# Binder edits against the mixed aromatic and charged face of a DUF1801 domain

The target is a DUF1801 domain-containing protein, and the site considered here poses a mixed chemical problem. Its strands and loops present aromatic and greasy side chains (Trp39, Tyr58, Phe61, Met65, Trp67, Met85, Val87) interleaved with positive charges (Lys49, Lys56, Arg60, Lys79, Lys89) and an acid, Asp50. A binder must cover the nonpolar surface without leaving those charges poorly matched. Everything below is computed, structures and outcomes alike; no assay measured any of it.

Target sequence: MPATIEEFNRGLDGTIAEVARKLEPLIGRGLPGSEAKVWHGHPVWFRGKDPLVGYKPYPRFVTLMFWQGQQFADPGDLKPASNQMAVIKYASPDEVDEAAVLEWARQAQSLAAE

The starting binder is a small helical protein that meets this face with two helices. On helix 1, Glu19 paired with the target's Arg60 and Glu30 with Lys56. On helix 2, Arg44 paired with Asp50, Asp45 hydrogen-bonded to Trp39 and His40, and Leu48, Phe49, Phe52, Ala55 and Leu56 supplied nonpolar contact. Each round tested edits on the best design so far, called the parent.

Starting binder: MLPPDQMTRRQRRALAVREARAAMRELEREMRRARARFGPRPSRDNRLFLAFLQALHSFPAGIVAQ

## Round 1: F49I + A61N

Both edits lay on helix 2. In the parent, Phe49 packed against the target's Trp39, His40 and His42, while Ala61 had no steady contact. With F49I + A61N introduced, the prediction showed looser binding, and the parent was kept. Ile49 still met Trp39 and His40 but lost His42, and Asn61 only grazed Lys89. Elsewhere, binder Glu30 gained a hydrogen bond to His42 and Ala51 packed against Met85. The smaller, ringless isoleucine covered less of the target, but the contacts do not settle whether that caused the drop.

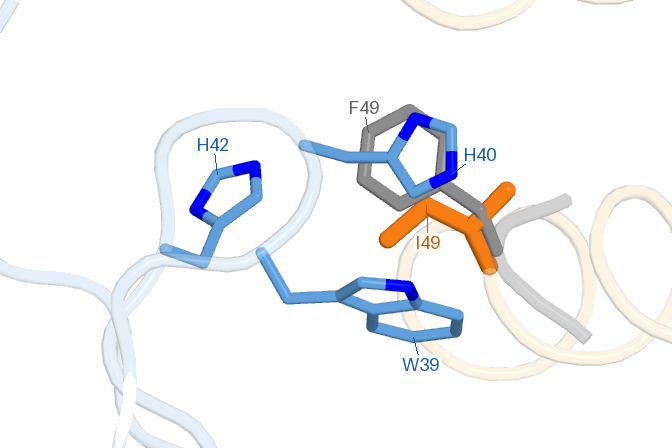
Close-up of F49I, with the old side chain in gray, the new one in orange and target residues Trp39, His40 and His42 in blue. In every panel, a dashed line is a polar contact in that particular model; the text goes by what most predictions agree on, which may be fewer bonds.

## Round 2: E19D + F52W

Glu19, on helix 1, packed against Arg60 and formed a salt bridge with it. Phe52, on helix 2, packed against His42, Met65 and Trp67. Per the model, binding after E19D + F52W moved upward relative to the parent, and both edits were carried forward. Trp52 kept the old contacts and added Gly54, Tyr55 and Met85. Asp19 packed against Arg60 and Phe61, though without the salt bridge, and binder Arg18 now sat near the like-charged Arg60. Binder Glu26 gained a salt bridge with Lys56 and packed against Tyr58. Tryptophan's larger surface probably explains its wider reach, but the pair does not show which edit brought the predicted gain.

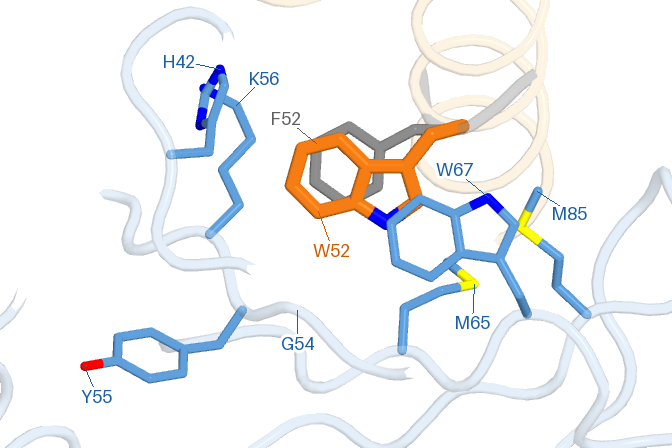
Close-up of F52W among target residues His42, Gly54, Tyr55, Lys56, Met65, Trp67 and Met85.

## Round 3: R18Q + A51H

In the new parent, Arg18 on helix 1 lay close to the target's Arg60, an unfavorable pairing of like charges. Ala51 on helix 2 made a backbone hydrogen bond to Asn83. What was modeled here was R18Q + A51H, and it appeared to impair binding to the target; neither edit was kept. Gln18 had no steady contact, while His51 retained the backbone hydrogen bond and also packed against Asn83. Asp19 regained a salt bridge with Arg60, Leu15 packed against Arg60, and Trp52 reached Lys56. Against this, Glu26 lost Tyr58, Glu30 lost its hydrogen bond to His42, and Trp52 lost Gly54. This mixture of gains and losses does not explain the predicted decline.

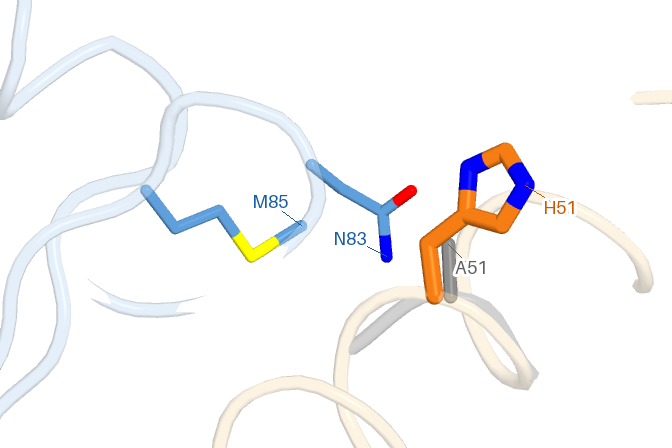
Close-up of A51H beside target residues Asn83 and Met85.

## Round 4: Q54S + I63V

Both positions were on helix 2, at the margin of the contact. Gln54 made only slight contact with Ser82 and Asn83, and Ile63 had no steady contact. Upon Q54S + I63V, the complex with the target was predicted to form as readily as before, and the parent stood. Ser54 kept the same faint contacts and Val63 still had none. Little changed, plausibly because neither side chain had contributed much.

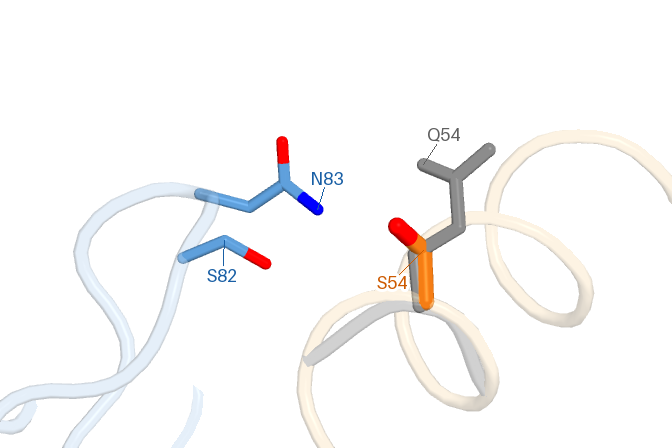
Close-up of Q54S near target residues Ser82 and Asn83.

## Round 5: A23Q + A55L

Two alanines were enlarged. Ala23, on helix 1, packed against Tyr58. Ala55, on helix 2, packed against Met65 and Met85 while its backbone hydrogen-bonded to Ser82. According to the prediction, A23Q + A55L made the binder much worse at holding the target, and the parent was retained. The model no longer settled on a trustworthy arrangement of the complex, so the new contacts cannot be read. Crowding by the added bulk is a possible reason, but it cannot be checked here or assigned to one position.

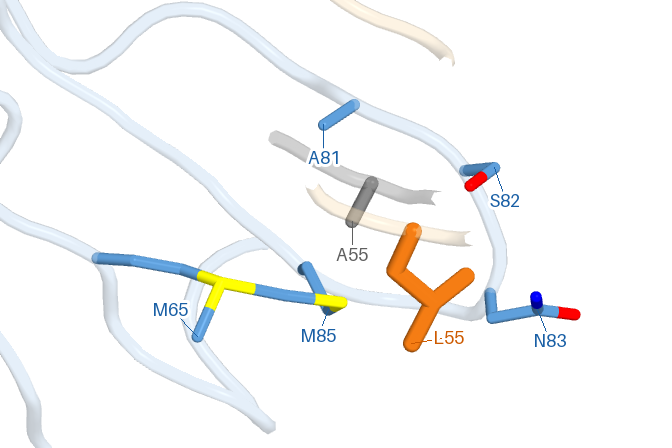
Close-up of A55L with target residues Met65, Ala81, Ser82, Asn83 and Met85.

## Round 6: F59Y + P60F

These neighbors lay toward the end of helix 2. Phe59 packed against Lys79, Val87 and Lys89, whereas Pro60 had no steady contact. Variant F59Y + P60F behaved as an improved binder in the prediction, and both edits joined the parent. Tyr59 kept all three of its predecessor's contacts. Phe60 packed against Tyr58, Phe61 and Thr63. Asp19 now formed a salt bridge with Arg60, Leu15 packed against Arg60, and Trp52 reached Lys56, although Trp52 lost Gly54 and Glu26 lost Tyr58. The new nonpolar contact from residue 60 is a likely contributor, though the two edits were not tested apart.

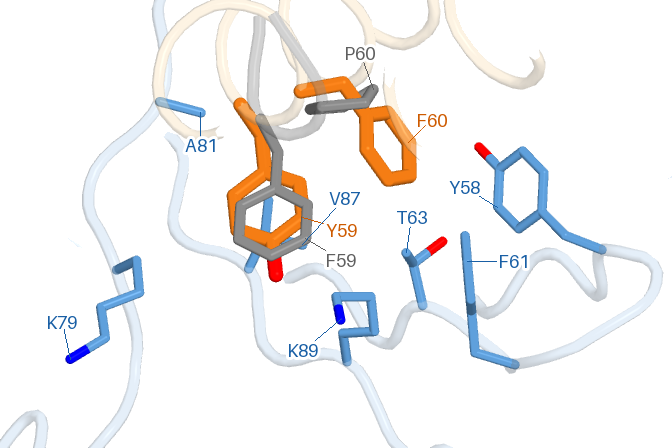
Close-up of F59Y + P60F with target residues Tyr58, Phe61, Thr63, Lys79, Ala81, Val87 and Lys89.

## Round 7: L48F + F49M

On helix 2, Leu48 packed against Trp39 and Pro51, and Phe49 against Trp39, His40 and His42. With L48F + F49M introduced, the prediction showed steady binding, so the parent did not change. Phe48 kept its contacts, added Trp67 and made a backbone hydrogen bond to that residue. Met49 kept Trp39 and His40 but not His42. Trp52 gained Trp39, Val44 and Met85, while Leu27 lost Lys56, Glu30 lost its hydrogen bond to His42, and Arg44 lost its hydrogen bond to the backbone of Lys49. New nonpolar contact may have offset these losses.

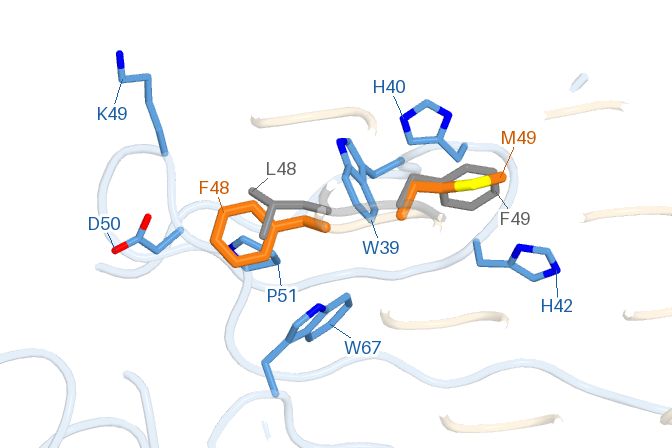
Close-up of L48F + F49M with target residues Trp39, His40, His42, Lys49, Asp50, Pro51 and Trp67.

## Round 8: F49Q + A55Y

Phe49 again started from its packing against Trp39, His40 and His42, and Ala55 from its contact with Met85 and its backbone hydrogen bond to Ser82. Per the model, binding after F49Q + A55Y moved sharply downward relative to the parent, which was kept. No dependable placement of the binder remained, so there were no new contacts to interpret. A polar glutamine suits this aromatic patch less well than phenylalanine, and tyrosine is far bulkier than alanine; either could have contributed.

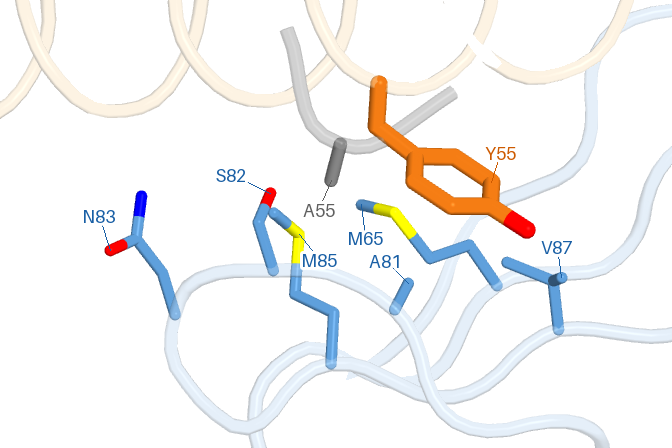
Close-up of A55Y with target residues Met65, Ala81, Ser82, Asn83, Met85 and Val87.

## Round 9: A55G + Y59E

Ala55 held the same contacts as before, and Tyr59 packed against Lys79, Val87 and Lys89. What was modeled here was A55G + Y59E, and it appeared to impair binding to the target; the parent remained. Gly55 kept the backbone hydrogen bond to Ser82 but lost Met85. Glu59 kept only Val87, with no salt bridge to either lysine despite its opposite charge. Ala51 lost its backbone hydrogen bond to Asn83 and Ser58 a hydrogen bond to Ser82, while Leu48 gained a backbone hydrogen bond to Trp67 and Trp52 met Gly54 and Tyr55. Lost packing at both edited positions is a reasonable explanation.

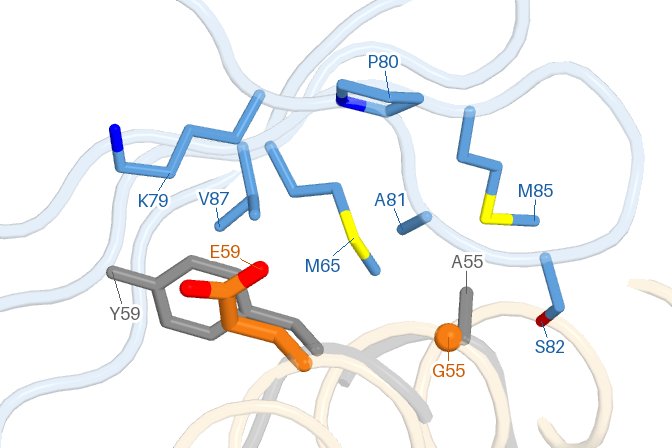
Close-up of A55G + Y59E with target residues Met65, Lys79, Pro80, Ala81, Ser82, Met85 and Val87.

## Round 10: D19E + W52F

This pair restored the starting residues at two positions. Asp19 had a salt bridge with Arg60 and packed against Phe61; Trp52 packed against His42, Lys56, Met65 and Trp67. Upon D19E + W52F, the complex was predicted to form as readily as before, and the parent kept Asp19 and Trp52. Glu19 packed against Arg60 and Phe61 without the salt bridge. Phe52 lost only Lys56, and Leu15 lost Arg60. Both versions of residue 52 are aromatic and cover much the same surface, which may be why little changed. In this parent, then, the earlier advantage of Asp19 and Trp52 was not evident.

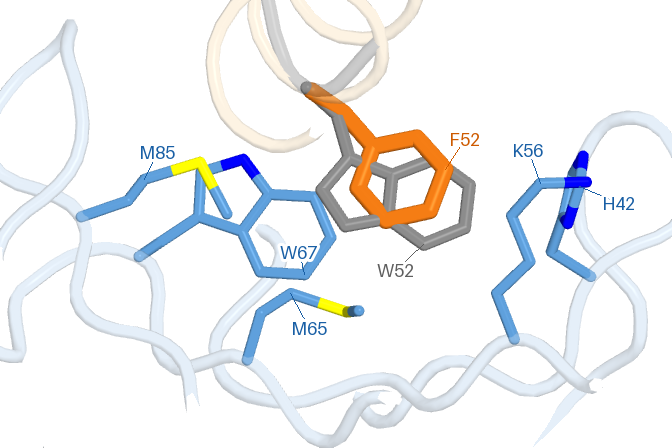
Close-up of W52F with target residues His42, Lys56, Met65, Trp67 and Met85.

## Round 11: L56A + F60L

Leu56 on helix 2 packed against Lys56, Thr63, Met65 and Val87 of the target, and Phe60 against Tyr58, Phe61 and Thr63. According to the prediction, L56A + F60L made the binder no better or worse at holding the target, and the parent stood. Ala56 kept only Met65, and Leu60 only Phe61. On helix 1, Ala23 gained Phe61, Leu27 gained Tyr58, and Asp19 packed against Arg60 but lost its salt bridge. Leu15 also lost Arg60, and Trp52 lost Lys56. The new helix 1 contacts may have compensated for the smaller side chains.

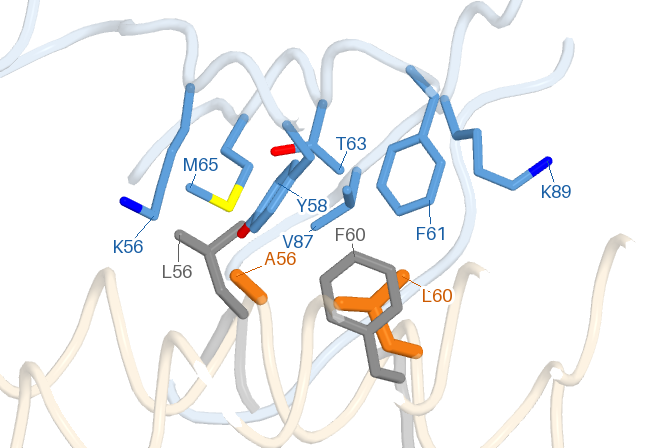
Close-up of L56A + F60L with target residues Lys56, Tyr58, Phe61, Thr63, Met65, Val87 and Lys89.

## Round 12: A55H + Y59W

Ala55 started from its Met85 packing and backbone hydrogen bond to Ser82, and Tyr59 from its contacts with Lys79, Val87 and Lys89. Variant A55H + Y59W behaved as a binder equivalent to the parent in the prediction, and was not adopted. His55 hydrogen-bonded to Ser82 and packed against Asn83 and Met85. Trp59 kept every previous contact and added Ala81. Leu48 lost Pro51, Ala51 its backbone hydrogen bond to Asn83, and Ser58 its hydrogen bond to the Ser82 backbone. The preserved packing at both edited positions fits the steady result.

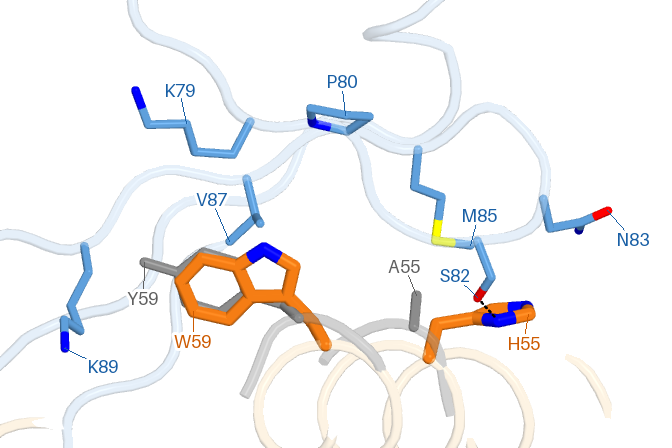
Close-up of A55H + Y59W with target residues Lys79, Pro80, Ser82, Asn83, Met85, Val87 and Lys89.

## Round 13: D45E + A51E

Asp45, on helix 2, packed against Trp39 and hydrogen-bonded to Trp39 and His40. Ala51 made its backbone hydrogen bond to Asn83. With D45E + A51E introduced, the prediction showed steady binding, and the parent was unchanged. Glu45 retained Trp39 through both packing and a hydrogen bond but lost His40. Glu51 kept the backbone hydrogen bond and packed against Asn83, while Leu48 lost Trp39. Keeping an acid at position 45 probably preserved the main interaction there.

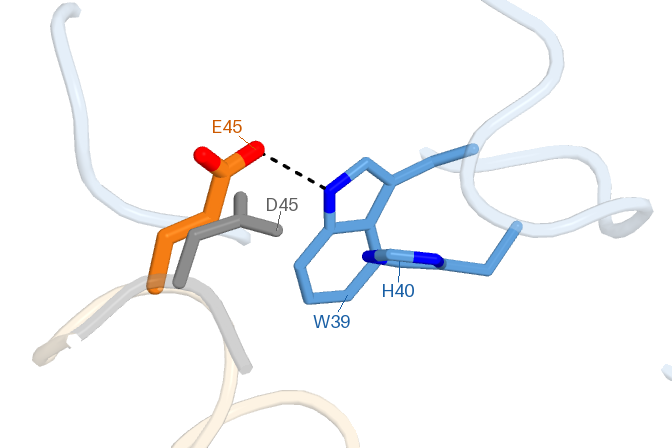
Close-up of D45E beside target residues Trp39 and His40.

## Round 14: L15I + I63A

Leu15, on helix 1, packed against Arg60, and Ile63, on helix 2, made marginal contact with Lys89. Per the model, binding after L15I + I63A moved neither up nor down relative to the parent, which was retained. Ile15 had only a light contact with Arg60, and Ala63 had no steady one. Both sites appear to tolerate small nonpolar changes.

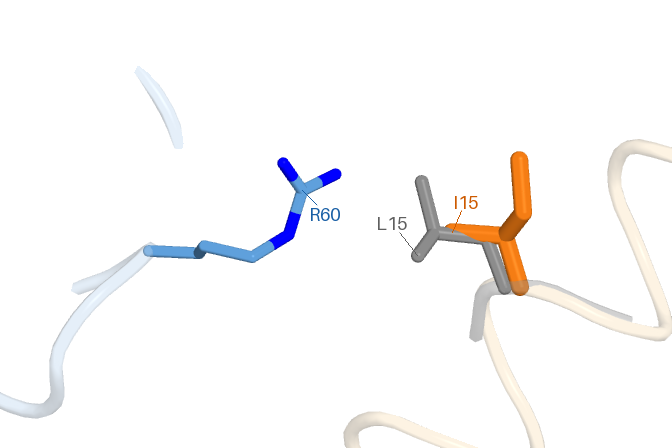
Close-up of L15I near target residue Arg60.

## Round 15: L27Y + D45Q

Leu27, on helix 1, packed against the target's Lys56; Asp45 held Trp39 and His40 as before. What was modeled here was L27Y + D45Q, and it appeared to impair binding to the target severely, so the parent was kept. Tyr27 made more contact than leucine had, packing against Lys56 and Tyr58 and hydrogen-bonding to Tyr58. Gln45, however, lost both Trp39 and His40 and hydrogen-bonded instead to the backbone of Lys49, where Arg44 had lost its own such bond. Leu48 exchanged Trp39 for Trp67, Trp52 gained Val44, and Ala51 lost its backbone hydrogen bond to Asn83. Loss of the acid's contacts at position 45 is the likelier cause, though the pair leaves this unproven.

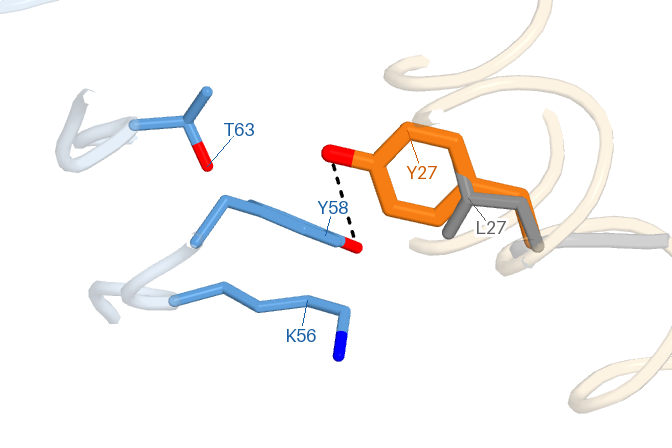
Close-up of L27Y with target residues Lys56, Tyr58 and Thr63.

## Round 16: F49Y + A51L

Phe49 packed against Trp39, His40 and His42, and Ala51 made its backbone hydrogen bond to Asn83. Upon F49Y + A51L, the complex was predicted to form as readily as before, and the parent stood. Tyr49 kept Trp39 and His40 but lost His42. Leu51 kept the backbone hydrogen bond and packed against Asn83. Ile63 gained Lys89, while Leu27 lost Lys56 and Glu30 its hydrogen bond to His42. Retaining an aromatic ring at position 49 may have helped to limit the cost.

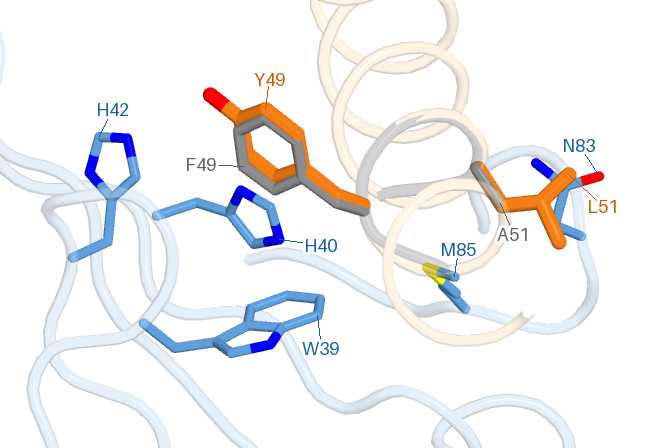
Close-up of F49Y + A51L with target residues Trp39, His40, His42, Asn83 and Met85.

## The best design and what this target wants

The best design was the parent left by round 6, carrying E19D, F52W, F59Y and P60F. It was predicted to bind far better than the starting binder, with a confidently modeled interface.

Final binder: MLPPDQMTRRQRRALAVRDARAAMRELEREMRRARARFGPRPSRDNRLFLAWLQALHSYFAGIVAQ

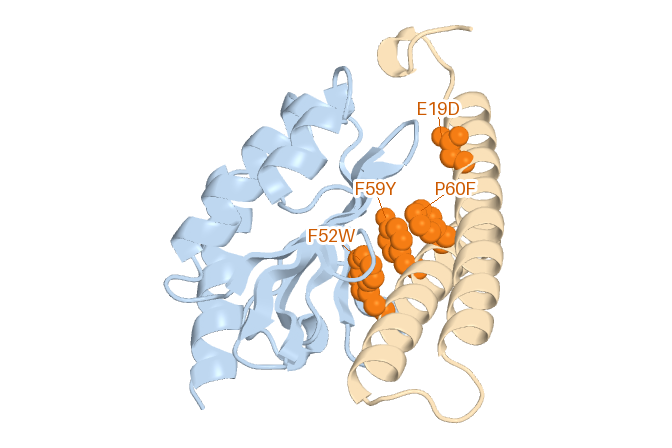
The whole final complex, with the target in pale blue, the binder in pale orange and the side chains that differ from the start as orange spheres.

The predictions favor a binder whose second helix carries a nonpolar stripe flanked by well-placed charges. Position 59 wants an aromatic side chain over Lys79, Val87 and Lys89: phenylalanine, tyrosine and tryptophan all kept that packing, whereas glutamate lost most of it in a weaker pair. Position 52 suits either tryptophan or phenylalanine against His42, Met65 and Trp67. Position 60 benefits from nonpolar reach toward Phe61, and leucine seemed an adequate substitute for phenylalanine.

Position 45 wants an acid facing Trp39; glutamate was tolerated, but glutamine appeared in a pair predicted to fail badly. Position 49 favors a sizable nonpolar or aromatic residue. Tyrosine and methionine held steady, while isoleucine and glutamine appeared in losing pairs.

Position 55 calls for caution. Alanine is the safest choice; leucine and tyrosine both accompanied collapses, and glycine a plain loss, yet histidine was tolerated, so size alone is not the rule. On helix 1, an acid at position 19 suits Arg60, and Glu30 complements Lys56, though Glu30 was never varied. Positions 15, 54 and 63 tolerated modest changes, and position 51 accepted glutamate and leucine. Because every round changed two residues, these preferences remain inferences about pairs, not proven effects of single side chains.